Q: What surface of the target does this binder cover?

A: The target is a proline hydroxylase, and the binder, a nanobody, covers a patch made mostly of loops and strands. Exposed arginines face much of its CDR3 loop, while CDR2 meets a more aromatic area. All structures and outcomes here are computed predictions, untested by experiment.

Q: Here is the target: MSPDWEAIRRRIDERGFAVAPAMLDAGTCAAIAAGYADDGLYRSRVVMRRHSFGEGEYKYFSYPLPAPVQRLRESVYPELAPLANLWAERLGWDSRFPAAHADYLEQCHAAGQTRPTPLVLSYGPGDYNRLHQDLYGDLHFPVQMAVLLTDPAEFEGGEFVLTETQARKQNRAEVISLRQGDAVLFAVNQRPVASKNGYSRVTMRHGVSTVRSGHRRTLGVIFHDAR

And the starting nanobody: QVQLQESGGGTVQPGGSLKLSCSAAPELYSELRDMGWFRQAPGQEREFVAGIDPPYGAKYYADSVKGRFTISRDNAMNAVYLQMNSVKAEDTAVYYCAAREDAGDMLEEEDVDYWGQGTQVTVSS

Numbering each chain sequentially, without an antibody scheme, take G57D/G104K. Binder Gly57 in CDR2 grazes target Asp94, and Gly104 in CDR3 makes a backbone hydrogen bond to target Arg201. Does this variant improve binding?

A: No, it makes predicted binding far worse, and no reliable pose emerges. Lysine near Arg201 and aspartate near Asp94 could both bring repulsion, or either site may need glycine's flexibility, but the effects cannot be separated. The starting design remains the template for further substitutions.

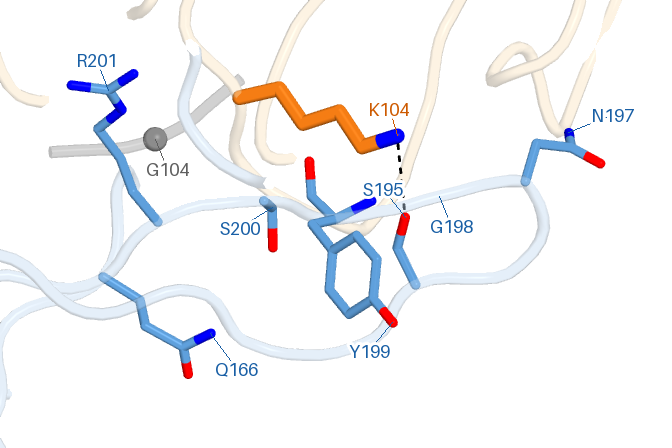
G104K near target Gln166, Ser200 and Arg201, with the old side chain gray, the new one orange and target residues blue. In every panel, a dashed line is a polar contact in that particular model; the text follows the consensus of the predictions, so the two can differ.

Q: Binder Pro55 in CDR2 has a backbone hydrogen bond to target His140. How does P55H look for binding?

A: Promising: predicted binding improves, and P55H joins the template. His55 keeps that bond and rests against target Leu135 and His140, while binder Asp53 gains a salt bridge to target Arg201. The larger side chain probably fills space that proline leaves open.

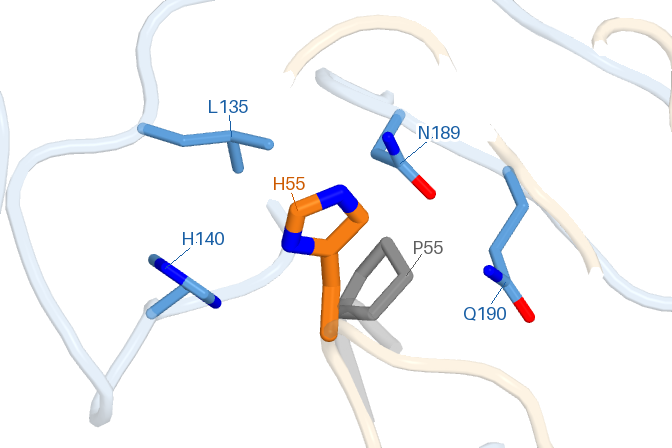
P55H with target Leu135, His140, Asn189 and Gln190.

Q: Binder Arg33 in CDR1 hydrogen-bonds to target Gln133 and the backbones of Asn189 and Met204. It also touches Asn189 and Thr203, bonds through its backbone to Arg201, and lies near Arg205. Binder Glu101 in CDR3 skims Thr203 and Arg205. Does R33Q/E101V leave binding unchanged?

A: No, modelled binding goes up, and both substitutions are carried forward. Gln33 hydrogen-bonds to target Gln190 and retains the Arg201 and Thr203 contacts, while Val101 stays peripheral. Binder His55 trades its backbone bond for contact with Asn189. Removing a positive charge near Arg205 may help, though neither substitution is assessed alone.

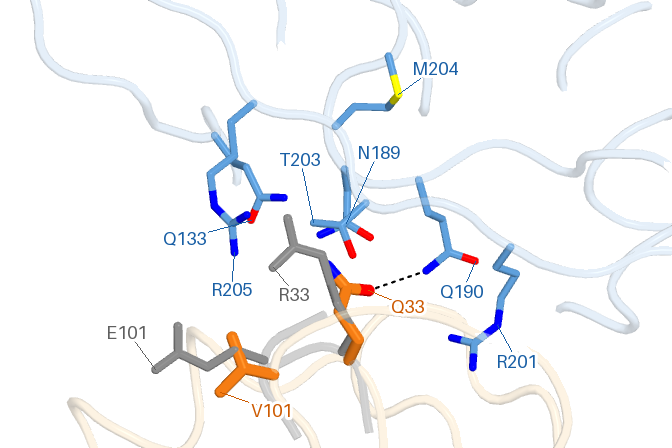
R33Q/E101V with target Gln133, Gln190, Arg201, Thr203 and Arg205.

Q: Binder Arg100 in CDR3 sits close to another positive residue, target Arg201. Does R100K improve binding?

A: No, it is predicted to make binding worse. Lysine leaves the like charges together, while binder Gln33 loses its bond to target Gln190 and binder Ala103 loses contacts with Arg201 and Thr203. Arginine's shape may help organize the surrounding loops.

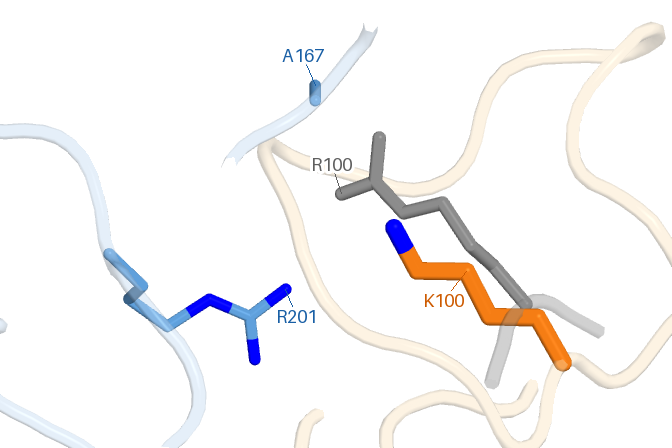
R100K beside target Ala167 and Arg201.

Q: Binder Glu110 in CDR3 leans against target Arg168. How does E110D look?

A: Unremarkable, with computed binding about the same, so the template keeps glutamate. The shorter aspartate hardly reaches Arg168, and binder Asp111 loses its salt bridge there, suggesting that this edge tolerates some loosening.

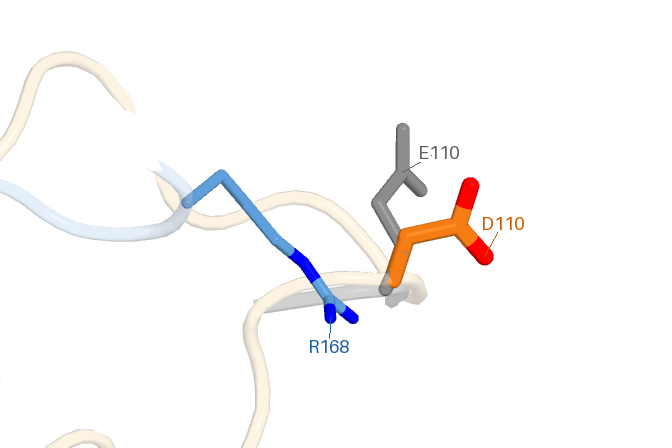
E110D beside target Arg168.

Q: Does R100M, which removes the binder's positive charge next to target Arg201, leave binding unchanged?

A: No, predicted binding goes down. Methionine only brushes Arg201, and the backbone bonds from binder Gln33 to Arg201 and from binder Asp105 to target Ser200 disappear. Any relief from repulsion seems outweighed by a supporting role for arginine.

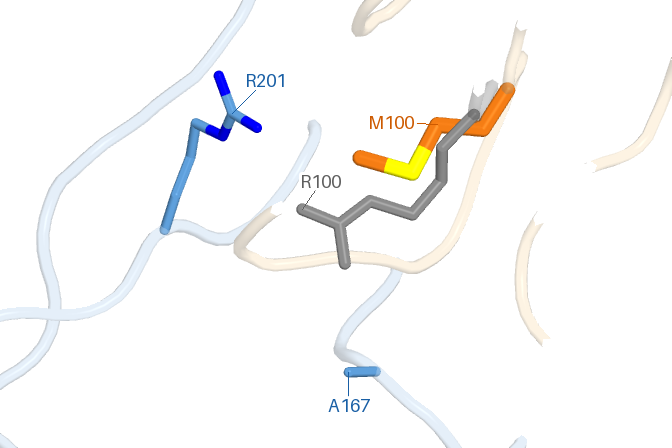
R100M with target Ala167 and Arg201.

Q: Binder Asp53 in CDR2 hydrogen-bonds to target Gln190. Does D53S improve binding?

A: No, modelled binding becomes much worse. Serine makes only glancing contact with target Gln190 and Arg201, and binder Gln33 and His55 lose contacts too. Aspartate probably supplies both the reach for Gln190 and a favorable charge near Arg201.

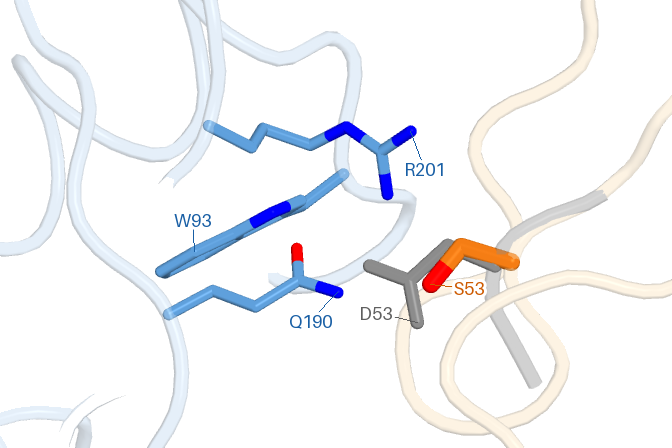
D53S among target Trp93, Gln190 and Arg201.

Q: Binder Ala58 in CDR2 rests on target Gly92, while Met106 in CDR3 has no consistent target contact. How does A58G/M106D look?

A: Unremarkable: predicted binding hardly moves, and neither substitution is kept. Gly58 skims target Leu91, Gly92 and Trp93, and Asp106 finds no partner. The alanine methyl group appears to contribute little, unless the two changes offset each other.

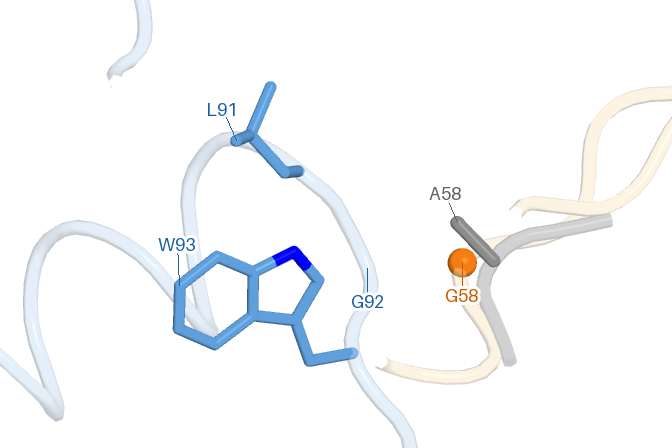
A58G near target Leu91, Gly92 and Trp93.

Q: Does M106D alone, at that position without a steady contact, leave binding unchanged?

A: Yes, essentially unchanged in the prediction, so Met106 stays. Asp106 still does not engage the target, although binder Gly104 rearranges its backbone bonding around target Ser200 and Arg201. An extra negative charge apparently achieves little without a partner.

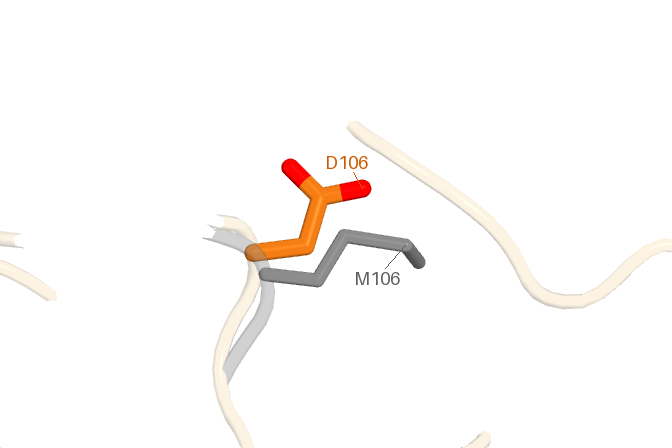
M106D, with no target residue near enough to draw.

Q: Binder Lys59 in CDR2 also lacks a lasting target contact. Does K59R improve binding?

A: No, it is predicted to be roughly neutral and is not adopted. Arg59 does form a salt bridge with target Asp94. The cost of displacing water and restraining a flexible side chain may cancel the benefit.

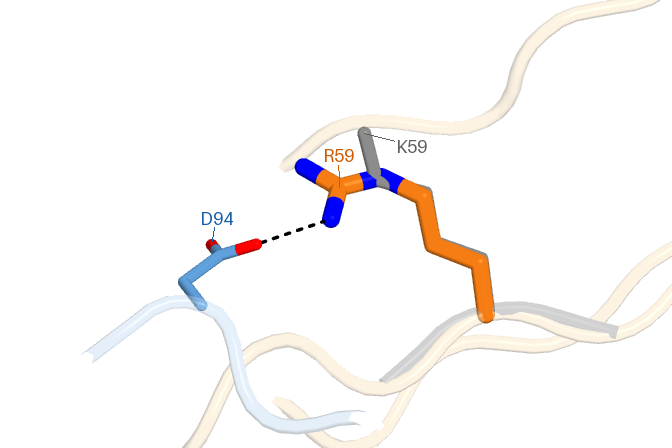
K59R beside target Asp94.

Q: With binder Asp53 bonded to target Gln190 and binder Ala58 against Gly92, how does D53N/A58N look?

A: Poor; computed binding deteriorates sharply. Asn53 still bonds to Gln190 and Asn58 touches target Gly92 and Trp93, but binder Tyr56 loses contact with Gln190. Taken with D53S, this suggests that the charge at 53 matters beyond the hydrogen bond, although A58N may share the blame.

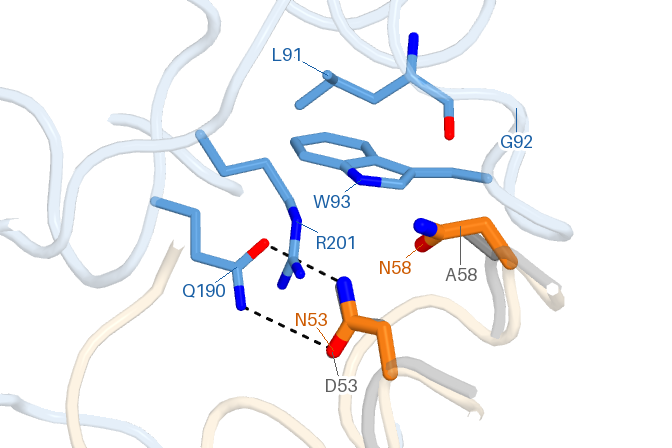
D53N/A58N with target Gly92, Trp93, Gln190 and Arg201.

Q: Binder Glu108 in CDR3 makes no stable contact with the target. Does E108Q leave binding unchanged?

A: Yes, expected binding is about the same, and the template stands. Gln108 is similarly unengaged, so this charge seems dispensable. Binder Gly104 gains a backbone bond to target Ser200 without evident benefit.

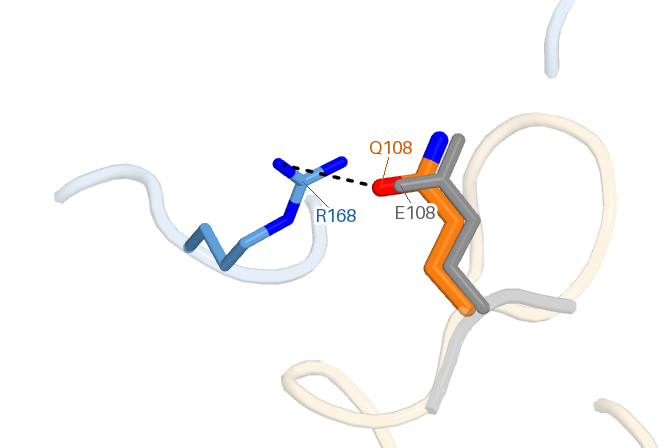
E108Q with target Arg168.

Q: Binder Asp34 in CDR1 forms a salt bridge with target Arg201. Does D34F improve binding?

A: No, it makes predicted binding worse. Phenylalanine scarcely meets Arg201, and binder Gly104 also loses its bond to that residue. An aromatic ring can stack on arginine, but here it seems a poor replacement for the charge pair.

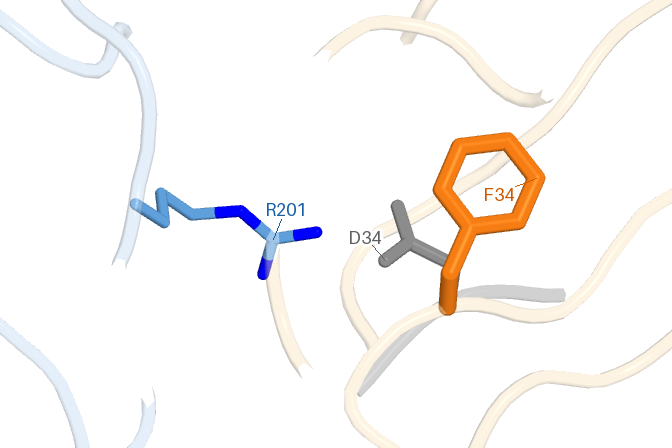
D34F beside target Arg201.

Q: Binder Asp34 and Gly104 both hold target Arg201, by a salt bridge and a backbone bond respectively. How does D34N/G104S look?

A: Poor; modelled binding deteriorates greatly. Asn34 offers Arg201 only a hydrogen bond, while Ser104 contacts target Ala167 and Thr203 instead. Binder Gln33 loses its hold on Gln190 and Thr203. A cost for losing the acid would agree with D34F, but serine may also disturb CDR3.

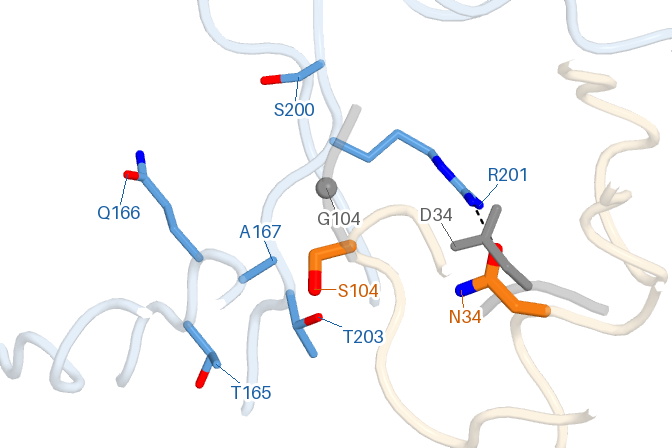
D34N/G104S with target Ala167, Ser200, Arg201 and Thr203.

Q: In the template, binder His55 lies against target His140 and Asn189. Does H55I leave binding unchanged?

A: Yes, predicted binding is roughly level, and histidine stays. Isoleucine keeps the Asn189 contact but not the one with His140. The advantage over proline may therefore come from bulk or backbone freedom more than from histidine's particular chemistry.

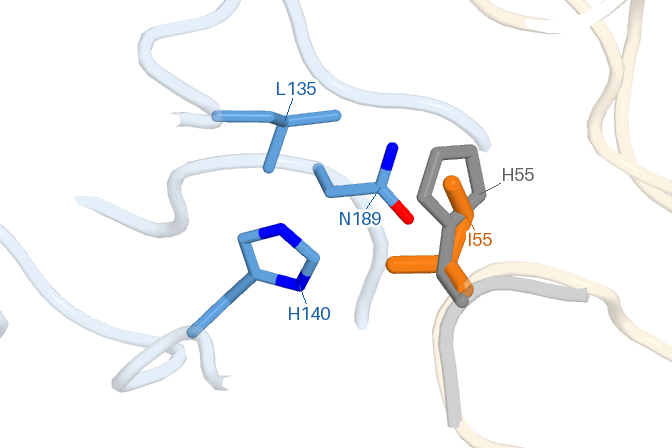
H55I among target Leu135, His140 and Asn189.

Q: Binder Tyr56 in CDR2 nestles among target Trp93, His140, Asn189 and Gln190, with a backbone-to-backbone bond to Asp94. Binder Gly104 bonds to Arg201. Does Y56R/G104S improve binding?

A: No, computed binding is worse. Arg56 keeps the Trp93, His140 and Asp94 contacts and adds hydrogen bonds to His140, but gives up Asn189 and Gln190. Binder His55 loses its packing, while Ser104 retains the Arg201 bond. Tyrosine's ring may fit this area better, though the pair does not isolate that effect.

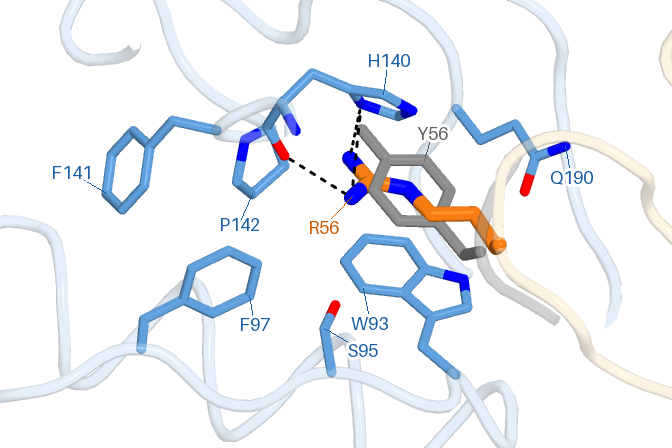
Y56R with target Trp93, His140, Pro142 and Gln190.

Q: How does Y56R/R100Y look, replacing that same tyrosine along with the binder arginine near target Arg201?

A: Poor; predicted binding deteriorates. Arg56 again bonds to target His140 and touches Trp93, now also Pro142, while Tyr100 has no steady target contact. Binder His55 loses its packing in both Y56R variants, which hints at a local cost. However, the other substitutions at 100 are unfavorable on their own, so either change could be responsible.

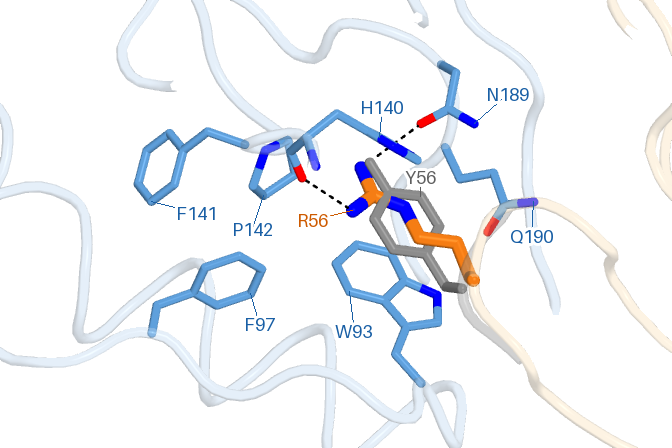
Y56R with target Trp93, His140, Pro142 and Asn189.

Q: Which design comes out best overall?

A: The template carrying R33Q/P55H/E101V. It is predicted to bind far better than the start, with moderate confidence in the modelled interface.

Its sequence is: QVQLQESGGGTVQPGGSLKLSCSAAPELYSELQDMGWFRQAPGQEREFVAGIDPHYGAKYYADSVKGRFTISRDNAMNAVYLQMNSVKAEDTAVYYCAARVDAGDMLEEEDVDYWGQGTQVTVSS

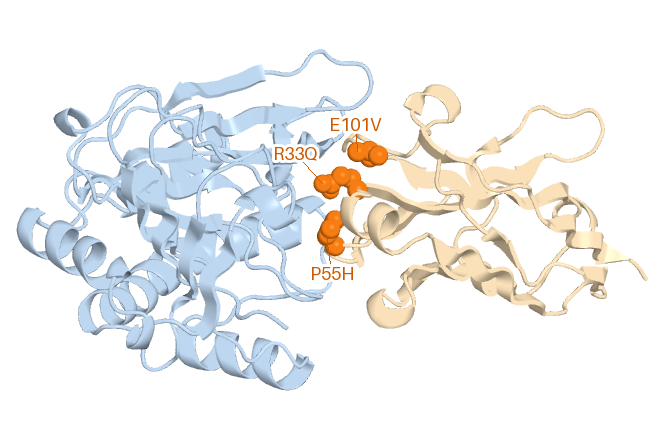
The whole complex, with the target pale blue, the binder pale orange and the R33Q/P55H/E101V side chains as orange spheres.

Q: What does this target want from a binder?

A: The predictions favor acids at binder positions 34 and 53, facing target Arg201 and Gln190. They favor a packing side chain at 55, histidine or isoleucine, beside Tyr56 against target Trp93 and His140. Neutral Gln33 and Val101 are favored as a pair near target Arg205.

In the modelled CDR3, Asp102 and Asp111 pair with target Arg205 and Arg168, and Ala103 bonds to the backbone of Ala167, though none of these three is varied. Arg100 is worth keeping despite its positive neighbor, for reasons its direct contacts do not explain.

The predictions argue against removing the acids at 34 and 53 or replacing Arg100. They also discourage replacing Tyr56 or enlarging Gly104, though only on the evidence of paired substitutions. Positions 58, 59, 106, 108 and 110 each tolerate a change but show no predicted gain, even where a new salt bridge appears.